Side-chain substitutions in a minibinder against AlgF

The target was the alginate biosynthesis protein AlgF from the Rhizobium/Agrobacterium group.

Target sequence: MMTKVPTRFALASFAATLALSTAAFADDGGLYEKPLDPNSAFVRVIAPGATTASVQNSAFNQLEEGVSPYVAVAPGDIPVSSSFGEGSVKASAGKFYSVVVTNAGATTVVDDMTKNPSKATLSLYNLTEKAAIDLFVPQAGAEAVSDVDSGGSKSVALRAPLAVDLVVREGDKDLAKLDKVEFKRLAGVTIVVTGEGDQVDAVAVPSTIAR

Starting binder sequence: NEAIYSMLFMLKEWPQVMKLLEELSEEEKFEALEFLAEKVEEAAENYDPDEDLRDIYDRIKDATLDKIEALIEASNQ

Backbone model:
Amino acid sequence: MMTKVPTRFALASFAATLALSTAAFADDGGLYEKPLDPNSAFVRVIAPGATTASVQNSAFNQLEEGVSPYVAVAPGDIPVSSSFGEGSVKASAGKFYSVVVTNAGATTVVDDMTKNPSKATLSLYNLTEKAAIDLFVPQAGAEAVSDVDSGGSKSVALRAPLAVDLVVREGDKDLAKLDKVEFKRLAGVTIVVTGEGDQVDAVAVPSTIAR
Amino acid sequence: NEAIYSMLFMLKEWPQVMKLLEELSEEEKFEALEFLAEKVEEAAENYDPDEDLRDIYDRIKDATLDKIEALIEASNQ
């Protein structure tokens, strides 16, 4: 016997945006949020300590951890800003970029997002002067991310769903700890590490796409 | 073509896909996501530059919805 038609309504939420949808209509003209252009590039700002940032025509005035959502943009030369300064990136379709903006200038990172939709992307940013940092997972007894250079970033794919503690290390020295960081399928988390000497701070920010 | 792989992140934004995934068991969710990954990989490997990316996206979306609906229907038997 045919069962009831599956319910197609969903609350699709990103950390920066909450959208409520009650019906599906044609993909080209309804009263609801339209799908992103498949030819988009994706650009965000990482500016520790900043409360404001912009990507092209999108402004974010309430950054809590200095990391903006990714903004879908047409490929091309994309201006960005924060309260610390400005930058730009030449963005290609399908790629994800983080523009790191500090008082020393702006640099661009291409984020390596997982192609496995059953997994989550974990990205570690070393915004310290330390030559290399690692991200250790006590529950696994192993490093999730290793040898991230000063001013650099690395990304890995993790099983999902998963919740683990994360320890930022310099060699054998524990610098900072994040408790119970959650990873979900089709999602990401960005770890931003800042500070000097023994005064190291780490924050975990969901890697979201703005709508 | 990297734009095709980025469709993984665009498909999850479609409310119907996300809602239907919630109706599946964990094993069925994994099967649906493997199907999605296979369709994206096939589209990337067989990319025809004359084909509109929107048509590729819509084809992958519709196939994924059909797969999820088939998994739900099989569970209800």
């Amino acid at each position: 016997m045919m069962t009831k038609v599956p319910t197609r309504f969903a609350l699709a939420s990103f950390a920066a945006t909450l959208a409520l949808s009650t019906a599906a209509f044609a993909d080209d003209g309804g009263l609801y949020e339209k799908p992103l252009d498949p030819n988009s590039a994706f650009v965000r700002v990482i500016a520790p300590g900043a409360t404001t940032a912009s990507v092209q025509n999108s402004a974010f005035n309430q950054l809590e951890e200095g990391v903006s959502p990714y903004v879908a943009v047409a490929p091309g030369d994309i201006p960005v800003s924060s309260s610390f300064g400005e930058g730009s990136v030449k963005a290609s379709a399908g790629k994800f970029y983080s523009v790191v903006v500090t008082n020393a200038g702006a640099t661009t990172v291409v984020d390596d997002m997982t192609k496995n939709p059953s997994k989550a992307t974990l990205s570690l940013y070393n915004l310290t002067e330390k030559a290399a940092i690692d991200l250790f997972v006590p529950q696994a007894g192993a490093e999730a991310v290793s040898d991230v250079d000063s001013g650099g970033s690395k990304s890995v794919a993790l099983r999902a769903p998963l919740a683990v503690d994360l320890v930022v290390r310099e060699g054998d020295k524990d610098l900072a700890k994040l408790d119970k960081v959650e990873f979900k399928r089709l999602a990401g988390v960005t770890i931003v590490v800042t500070g000097e000497g023994d005064q190291v701070d780490a924050v975990a920010v969901p890697s979201t796409i703005a709508r | 073509n990297e734009a095709i792989y980025s469709m993984l992140f665009m498909l999850k934004e479609w409310p119907q896909v996300m809602k239907l995934l919630e109706e599946l068991s964990e094993e069925e969710k994994f099967e649906a996501l493997e199907f999605l990954a296979e369709k994206v990989e096939e589209a990337a490997e067989n990319y025809d530059p004359d084909e509109d990316l929107r048509d590729i996206y819509d084809r992958i979306k519709d196939a994924t919805l059909d797969k999820i609906e088939a998994l739900i229907e099989a569970s209800n038997q």

Every structure and binding outcome described here was predicted by computation, and none was measured.

1. The first variant changed binder glutamate 13 to isoleucine and glutamine 16 to methionine. Glu13 had lain against target Leu36 and formed a salt bridge with target Arg211, while Gln16 had touched target Arg8. The result was a large predicted loss, and the starting design remained the running best. The variant could not be placed reliably on the target. Removing the charge that paired with Arg211 was a plausible cause, although the two substitutions were not separated.

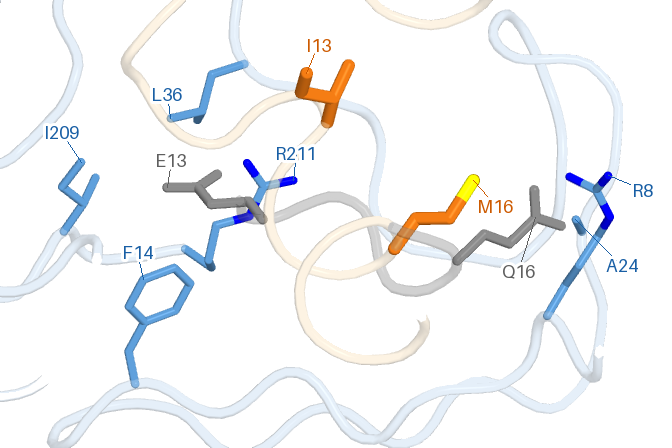
Glutamate 13 to isoleucine and glutamine 16 to methionine, laid onto the earlier pose, with old side chains gray, new ones orange and target residues, including Arg8, Leu36 and Arg211, blue. The close-ups each come from a single predicted structure, whose polar contacts are dashed; a bond that most other predictions lack is treated as absent in the text.

2. Binder lysine 12 was changed to alanine and glutamate 13 to asparagine. Lys12 had only grazed target Leu186 and Ala187, whereas Glu13 had met target Leu36 and Arg211. A large predicted loss followed, with no dependable binding arrangement. Asparagine is polar but uncharged, so the missing salt bridge may again have mattered, though the change at position 12 could have contributed.

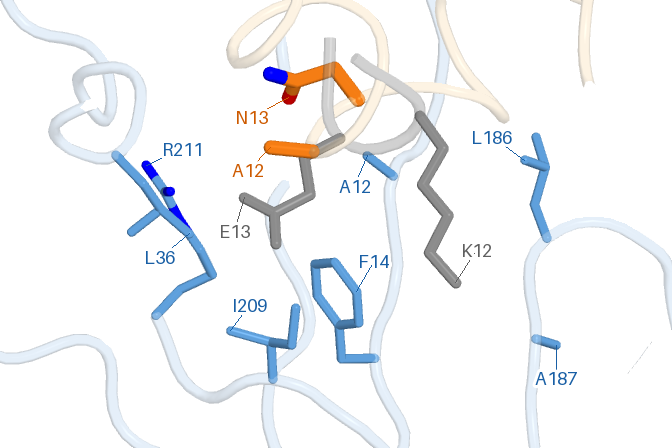
Lysine 12 to alanine and glutamate 13 to asparagine, laid onto the earlier pose near target Leu36, Leu186, Ala187 and Arg211.

3. In the binder's second helix, glutamine 16, which had rested against target Arg8, was changed to histidine. This gave a predicted gain and became the running best. His16 made no persistent contact with the target, but binder Leu33 now reached target Leu186. The benefit may have been indirect, since the contacts at position 16 did not explain it.

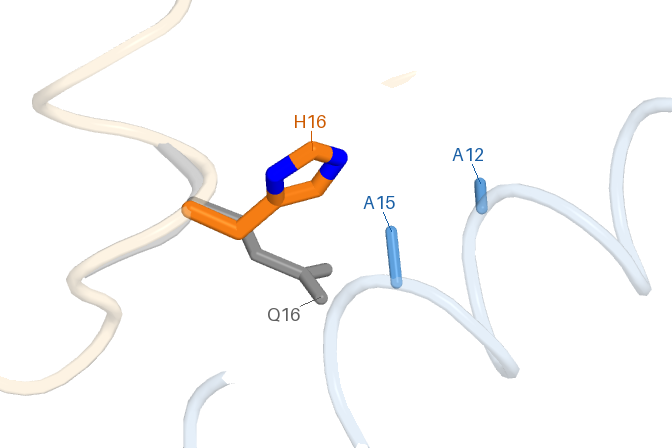
Glutamine 16 to histidine, with the old binder laid onto the new pose and target Ala12 and Ala15 drawn.

4. This variant changed binder lysine 12 to phenylalanine and alanine 37 to methionine. In the running best, Lys12 had touched target Leu186 and hydrogen-bonded to its backbone, and Ala37 had sat against target Pro117. The pair produced a predicted gain, and both were carried forward. Phe12 lay against Leu186, and Met37 reached target Lys115. Binder Leu8 exchanged target Pro117 for Leu186, binder Phe9 added target Lys115, and binder Met10 added target Phe42. Larger nonpolar side chains probably improved the fit, but this comparison could credit neither alone.

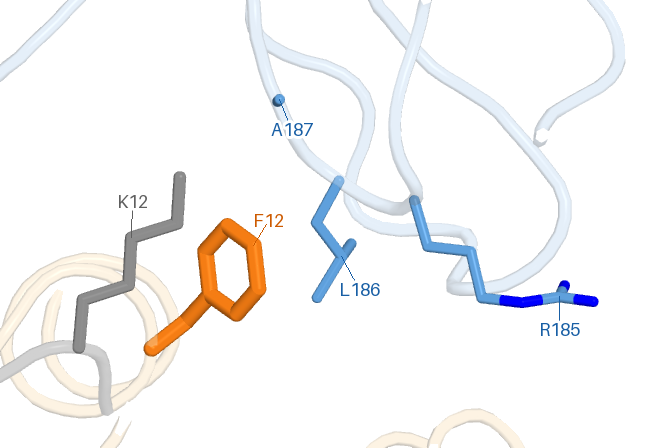
Lysine 12 to phenylalanine beside target Arg185, Leu186 and Ala187.

5. Binder glutamate 13, in the first helix, was changed to tyrosine. By now Glu13 lay against target Ile209, hydrogen-bonded to that residue's backbone and also made a backbone hydrogen bond to target Arg211. The predicted loss was large. Tyr13 still touched Ile209 but bonded to the backbone of target Leu186 instead, and the binder shifted. Despite some new contacts, binder Met10 lost its backbone bond to Arg211, and binder Leu33 and Leu53 left target Arg185 and Asn39, respectively. The ring apparently could not reproduce glutamate's bonding geometry.

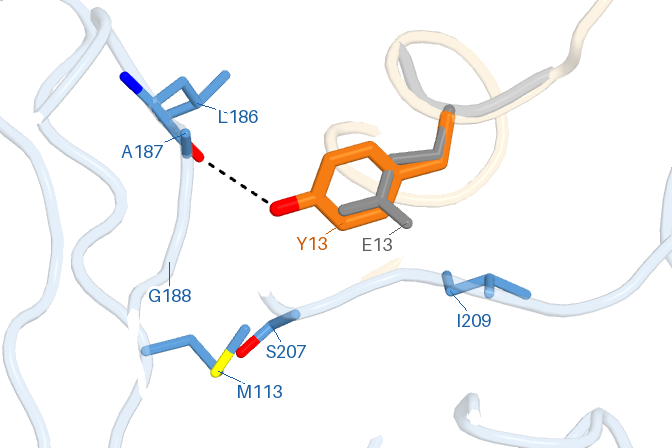
Glutamate 13 to tyrosine, with the old binder laid onto the new pose near target Leu186 and Ile209.

6. Binder phenylalanine 12, which had leaned on target Leu186, was changed to lysine, its starting identity. This brought a large predicted loss, and no trustworthy complex emerged. Because Met37 was retained, the comparison showed that Phe12 mattered in this sequence, perhaps because a neutral ring suited the surroundings of Leu186 better than a positive charge did.

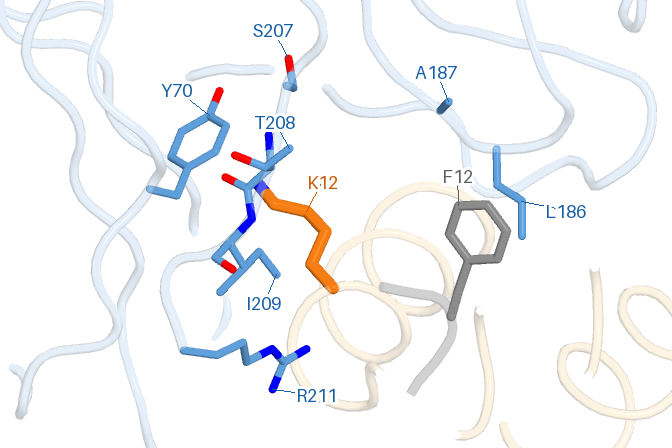
Phenylalanine 12 to lysine, laid onto the earlier pose near target Leu186, Ala187, Ile209 and Arg211.

7. Binder glutamate 13 and arginine 54 were both changed to asparagine. Glu13 had hydrogen-bonded to target Ile209 and Arg211, and Arg54, in the fourth helix, had touched target Pro38. The variant showed a large predicted loss. Asn13 still touched Ile209 and Asn54 still touched Pro38, but the hydrogen bonds at position 13 disappeared, as did the backbone bond from binder Met10 to Arg211. Asparagine may have been too short to sustain this network, although position 54 could have shared the blame.

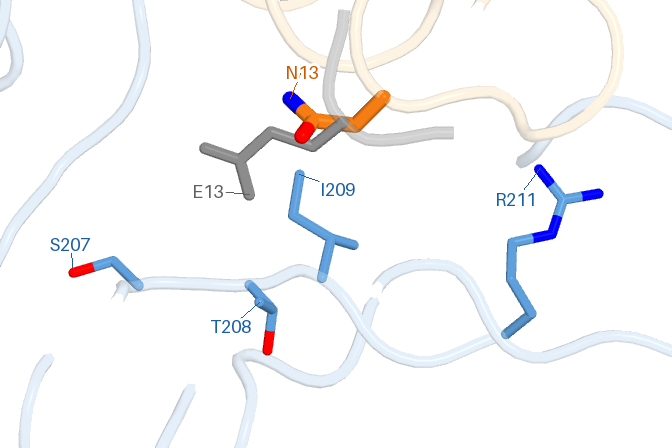
Glutamate 13 to asparagine beside target Ser207, Thr208, Ile209 and Arg211.

8. In the binder's first helix, glutamate 2 was changed to aspartate and leucine 8 to isoleucine. Glu2 had contacted target Gly94 and Lys95, and Leu8 had contacted target Lys115 and Leu186. Together they caused a large predicted loss. Asp2 kept the same partners, while Ile8 kept only Leu186. Isoleucine branches close to the backbone and may have fitted poorly here. Both new residues also favor helices less than those they replaced.

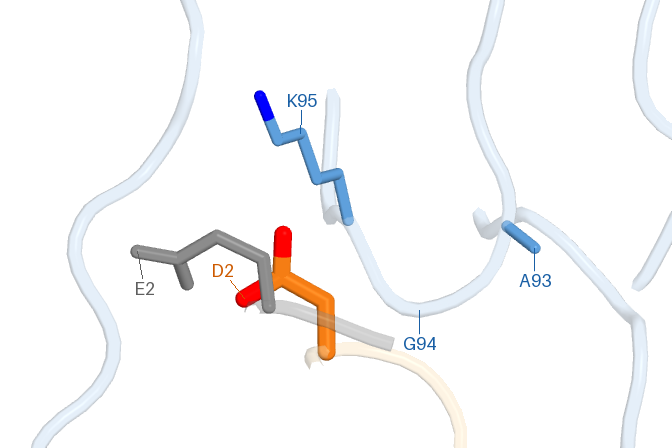
Glutamate 2 to aspartate beside target Ala93, Gly94 and Lys95.

9. Binder leucine 53, in the fourth helix, was changed to asparagine. It had nestled against Pro38 and Asn39 in a target loop. A large predicted loss resulted, and the binder's placement became uncertain. The two side chains are similar in size, which suggested that the proline ring was better served by a nonpolar partner than by an amide.

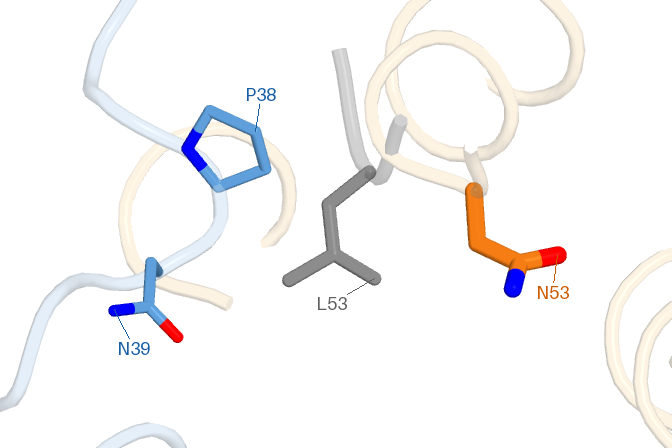
Leucine 53 to asparagine, laid onto the earlier pose beside target Pro38 and Asn39.

10. Here binder leucine 8 and tryptophan 14 were each changed to tyrosine. Leu8 had touched target Lys115 and Leu186, while Trp14, in a loop, had only brushed target Glu33 and Arg211. The outcome was a large predicted loss. Tyr8 left Leu186, lay against target Lys115 and Pro117 and hydrogen-bonded to the Lys115 backbone, while Tyr14 stayed peripheral. Binder Glu2 gained a salt bridge with Lys115, but binder Met10 and Glu13 lost their respective bonds to target Arg211 and Ile209. The new polar contacts seemingly did not make up for the old ones.

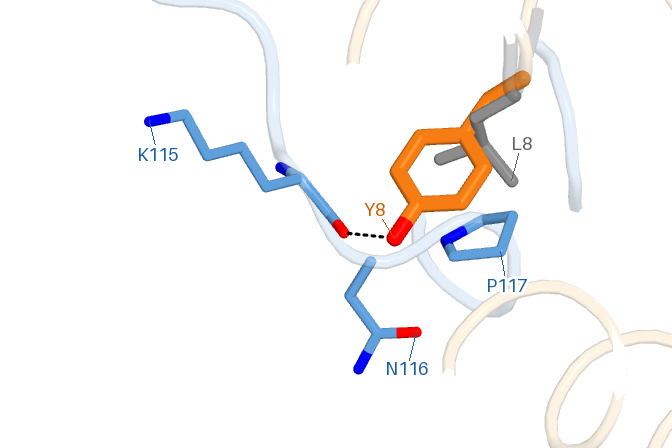
Leucine 8 to tyrosine, with the old binder laid onto the new pose near target Lys115, Asn116 and Pro117.

11. Binder phenylalanine 30 and leucine 53 were both changed to glycine. Phe30, in the third helix, had covered target Pro117, Ser118 and Arg185, and Leu53 had met target Pro38 and Asn39. The predicted loss was large, with no well-defined complex. Glycine removed side-chain packing at separate patches and may also have destabilized both helices.

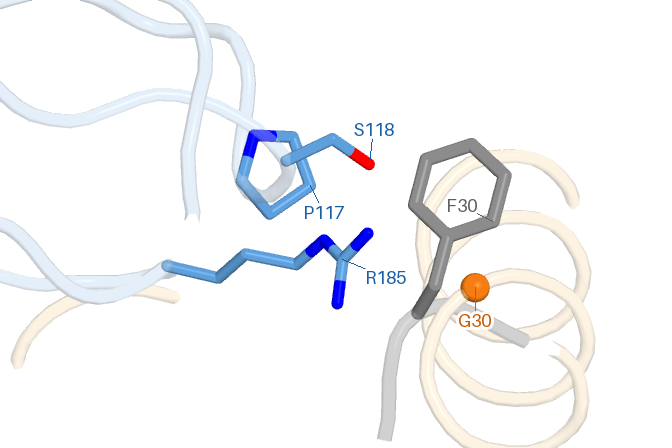
Phenylalanine 30 to glycine beside target Pro117, Ser118 and Arg185.

12. This variant changed binder proline 15 to glycine and leucine 53 to valine. Pro15, at the start of the second helix, had touched target Glu33 and Arg211, and Leu53 had touched target Pro38 and Asn39. It suffered a large predicted loss and could not be positioned reliably. Valine is nonpolar but may have been too short to reach the loop, and glycine may have made the binder too flexible.

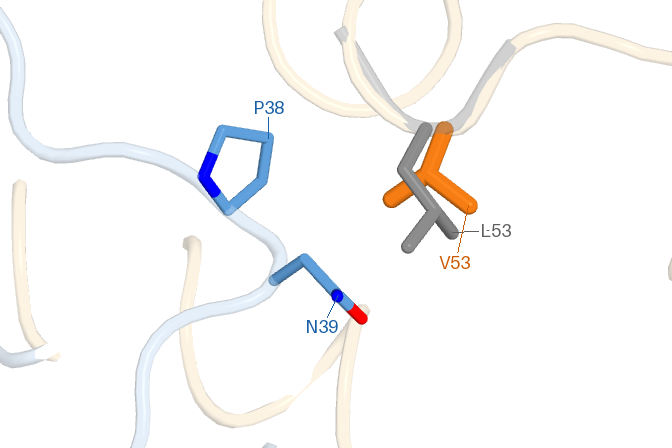
Leucine 53 to valine, laid onto the earlier pose beside target Pro38 and Asn39.

13. Binder glutamate 26 was changed to aspartate and arginine 54 to phenylalanine. Glu26 had formed a salt bridge with target Arg185, and Arg54 had lain along target Pro38. These substitutions led to a large predicted loss and left the binding geometry unresolved. The shorter acid may have fallen short of Arg185, or the rigid ring may have fitted poorly beside Pro38.

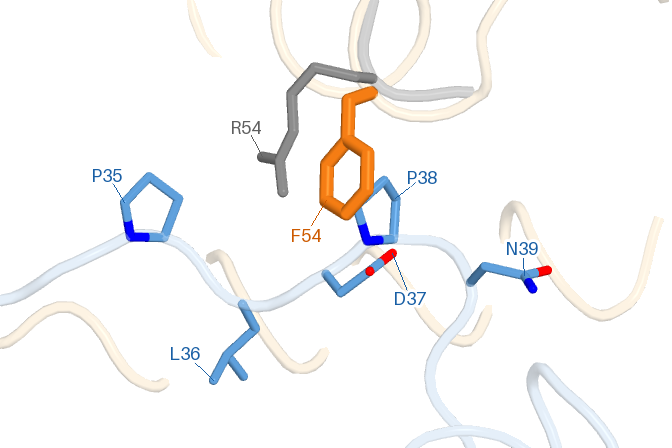
Arginine 54 to phenylalanine, laid onto the earlier pose along target Pro35 to Asn39.

14. In the binder's third helix, methionine 37, which had rested on target Lys115, was changed to glutamate. This produced a large predicted loss. Glu37 touched target Pro117 instead of pairing with the lysine, and the binder shifted. Among other rearrangements, binder Phe9 left Lys115, and binder Met10 and Glu13 lost their respective bonds to target Arg211 and Ile209. Methionine had probably used the hydrocarbon part of Lys115, a reminder that a nearby lysine does not guarantee a salt bridge.

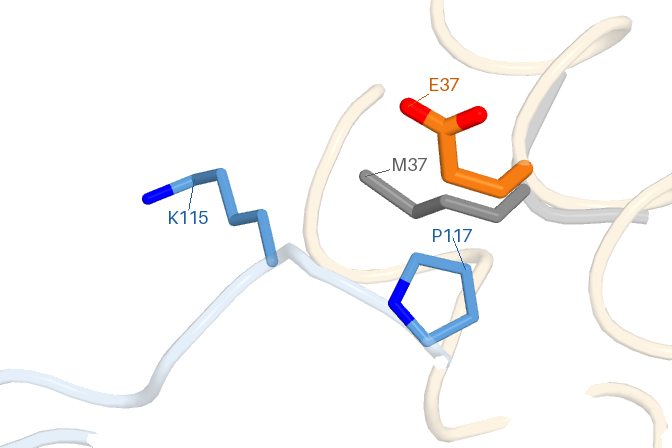
Methionine 37 to glutamate, with the old binder laid onto the new pose near target Lys115 and Pro117.

15. Binder glutamate 26 was changed to isoleucine and leucine 53 to tyrosine. Glu26 had paired with target Arg185, and Leu53 had contacted target Pro38 and Asn39. A large predicted loss followed, without a credible docked arrangement. Isoleucine could not form the salt bridge, and tyrosine may have been too bulky for the loop, so either could have been responsible.

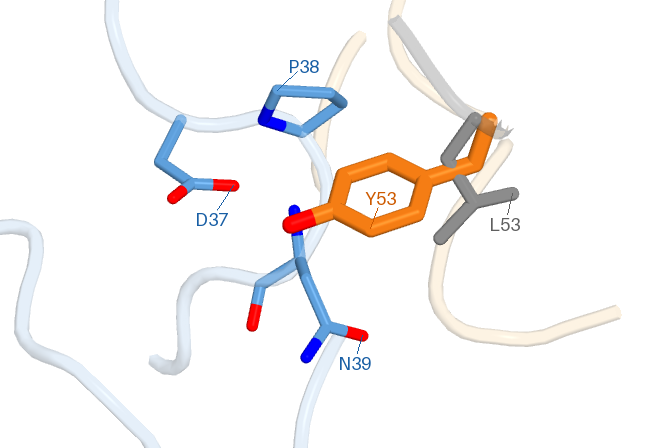
Leucine 53 to tyrosine, laid onto the earlier pose beside target Asp37, Pro38 and Asn39.

16. Binder phenylalanine 12 was changed to lysine and tryptophan 14 to glutamate. Phe12 had lain against target Leu186, and Trp14 had grazed target Glu33 and Arg211. The pair gave a predicted gain and became the running best. Lys12 kept the Leu186 contact, and Glu14 only brushed Arg211. Binder Glu13 added target Thr208, while binder Pro15 left Arg211. This sequence differed from variant 6 only at position 14, so Glu14 accounted for the recovery when Lys12 was present. Its negative charge may have offset the lysine near the target's arginines, but its slight contact did not establish a mechanism.

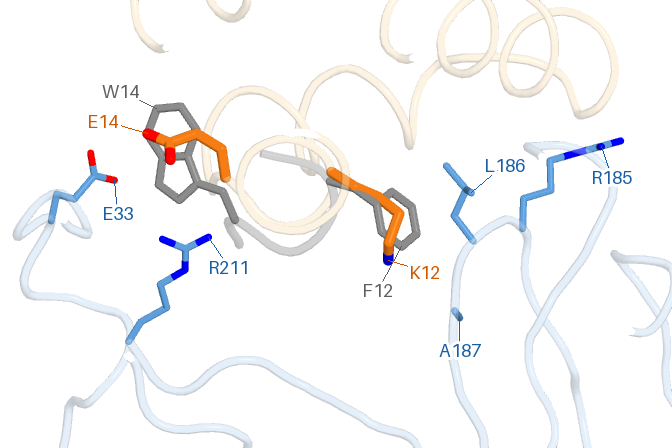
Phenylalanine 12 to lysine and tryptophan 14 to glutamate near target Glu33, Arg185, Leu186 and Arg211.

17. Binder lysine 12, which had touched target Leu186, was changed to valine. Predicted binding was essentially unchanged, and the running best kept Lys12. Val12 also touched Leu186, and binder Phe9 added target Thr114. With Glu14 present, position 12 apparently needed neither a positive charge nor a long side chain.

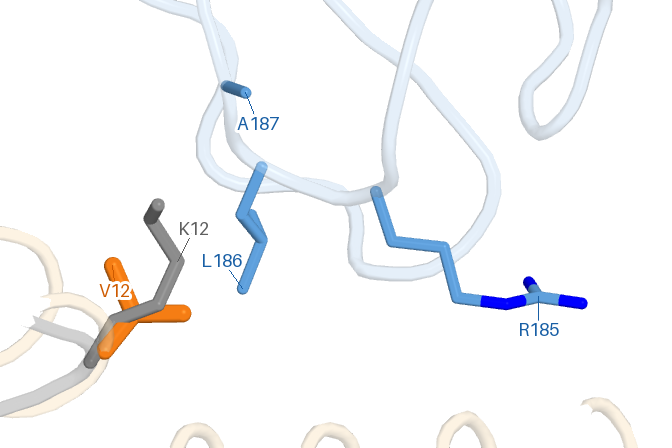
Lysine 12 to valine beside target Arg185, Leu186 and Ala187.

The best design overall was variant 16, a large predicted gain over the start. It carried tryptophan 14 to glutamate, glutamine 16 to histidine and alanine 37 to methionine, with position 12 back at lysine.

Final binder sequence: NEAIYSMLFMLKEEPHVMKLLEELSEEEKFEALEFLMEKVEEAAENYDPDEDLRDIYDRIKDATLDKIEALIEASNQ

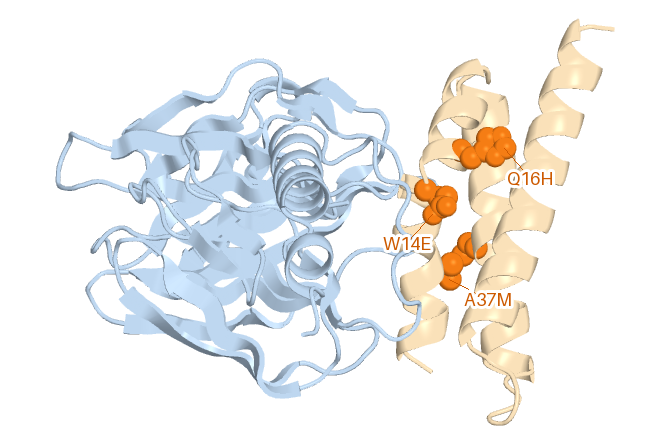
The whole final complex, with the target pale blue, the binder pale orange and side chains that differ from the start as orange spheres.

The predictions favored a binder that laid nonpolar side chains across the target's loops and adjoining strands. In its first helix, Leu8 met target Lys115 and Leu186, Phe9 met target Phe96, Met113 and Lys115, and Met10 met target Leu36, Pro38 and Phe42. In its third, Phe30 and Leu33 covered the region around target Pro117 and Arg185, and Met37 rested on Lys115. In its fourth, Leu53, Arg54 and Tyr57 surrounded target Pro38. Binder Glu13 supplied hydrogen bonds to target Ile209 and Arg211, and binder Glu26 a salt bridge to Arg185. Single substitutions supported glutamate at 13, methionine at 37 and leucine at 53, whereas the other assignments rested on paired substitutions or contacts alone.

At the binder's periphery, the predictions preferred histidine at 16 and, alongside Lys12, glutamate at 14. Position 12 favored phenylalanine over lysine with Trp14, but accepted lysine or valine with Glu14. The predictions argued against replacing Glu13, putting an acid at 37 or an amide at 53, and, less directly, against resizing Leu53 or altering Leu8, Glu26, Phe30 or Arg54. Variants that gained contacts while giving up hydrogen bonds to target Ile209 and Arg211 consistently showed predicted losses.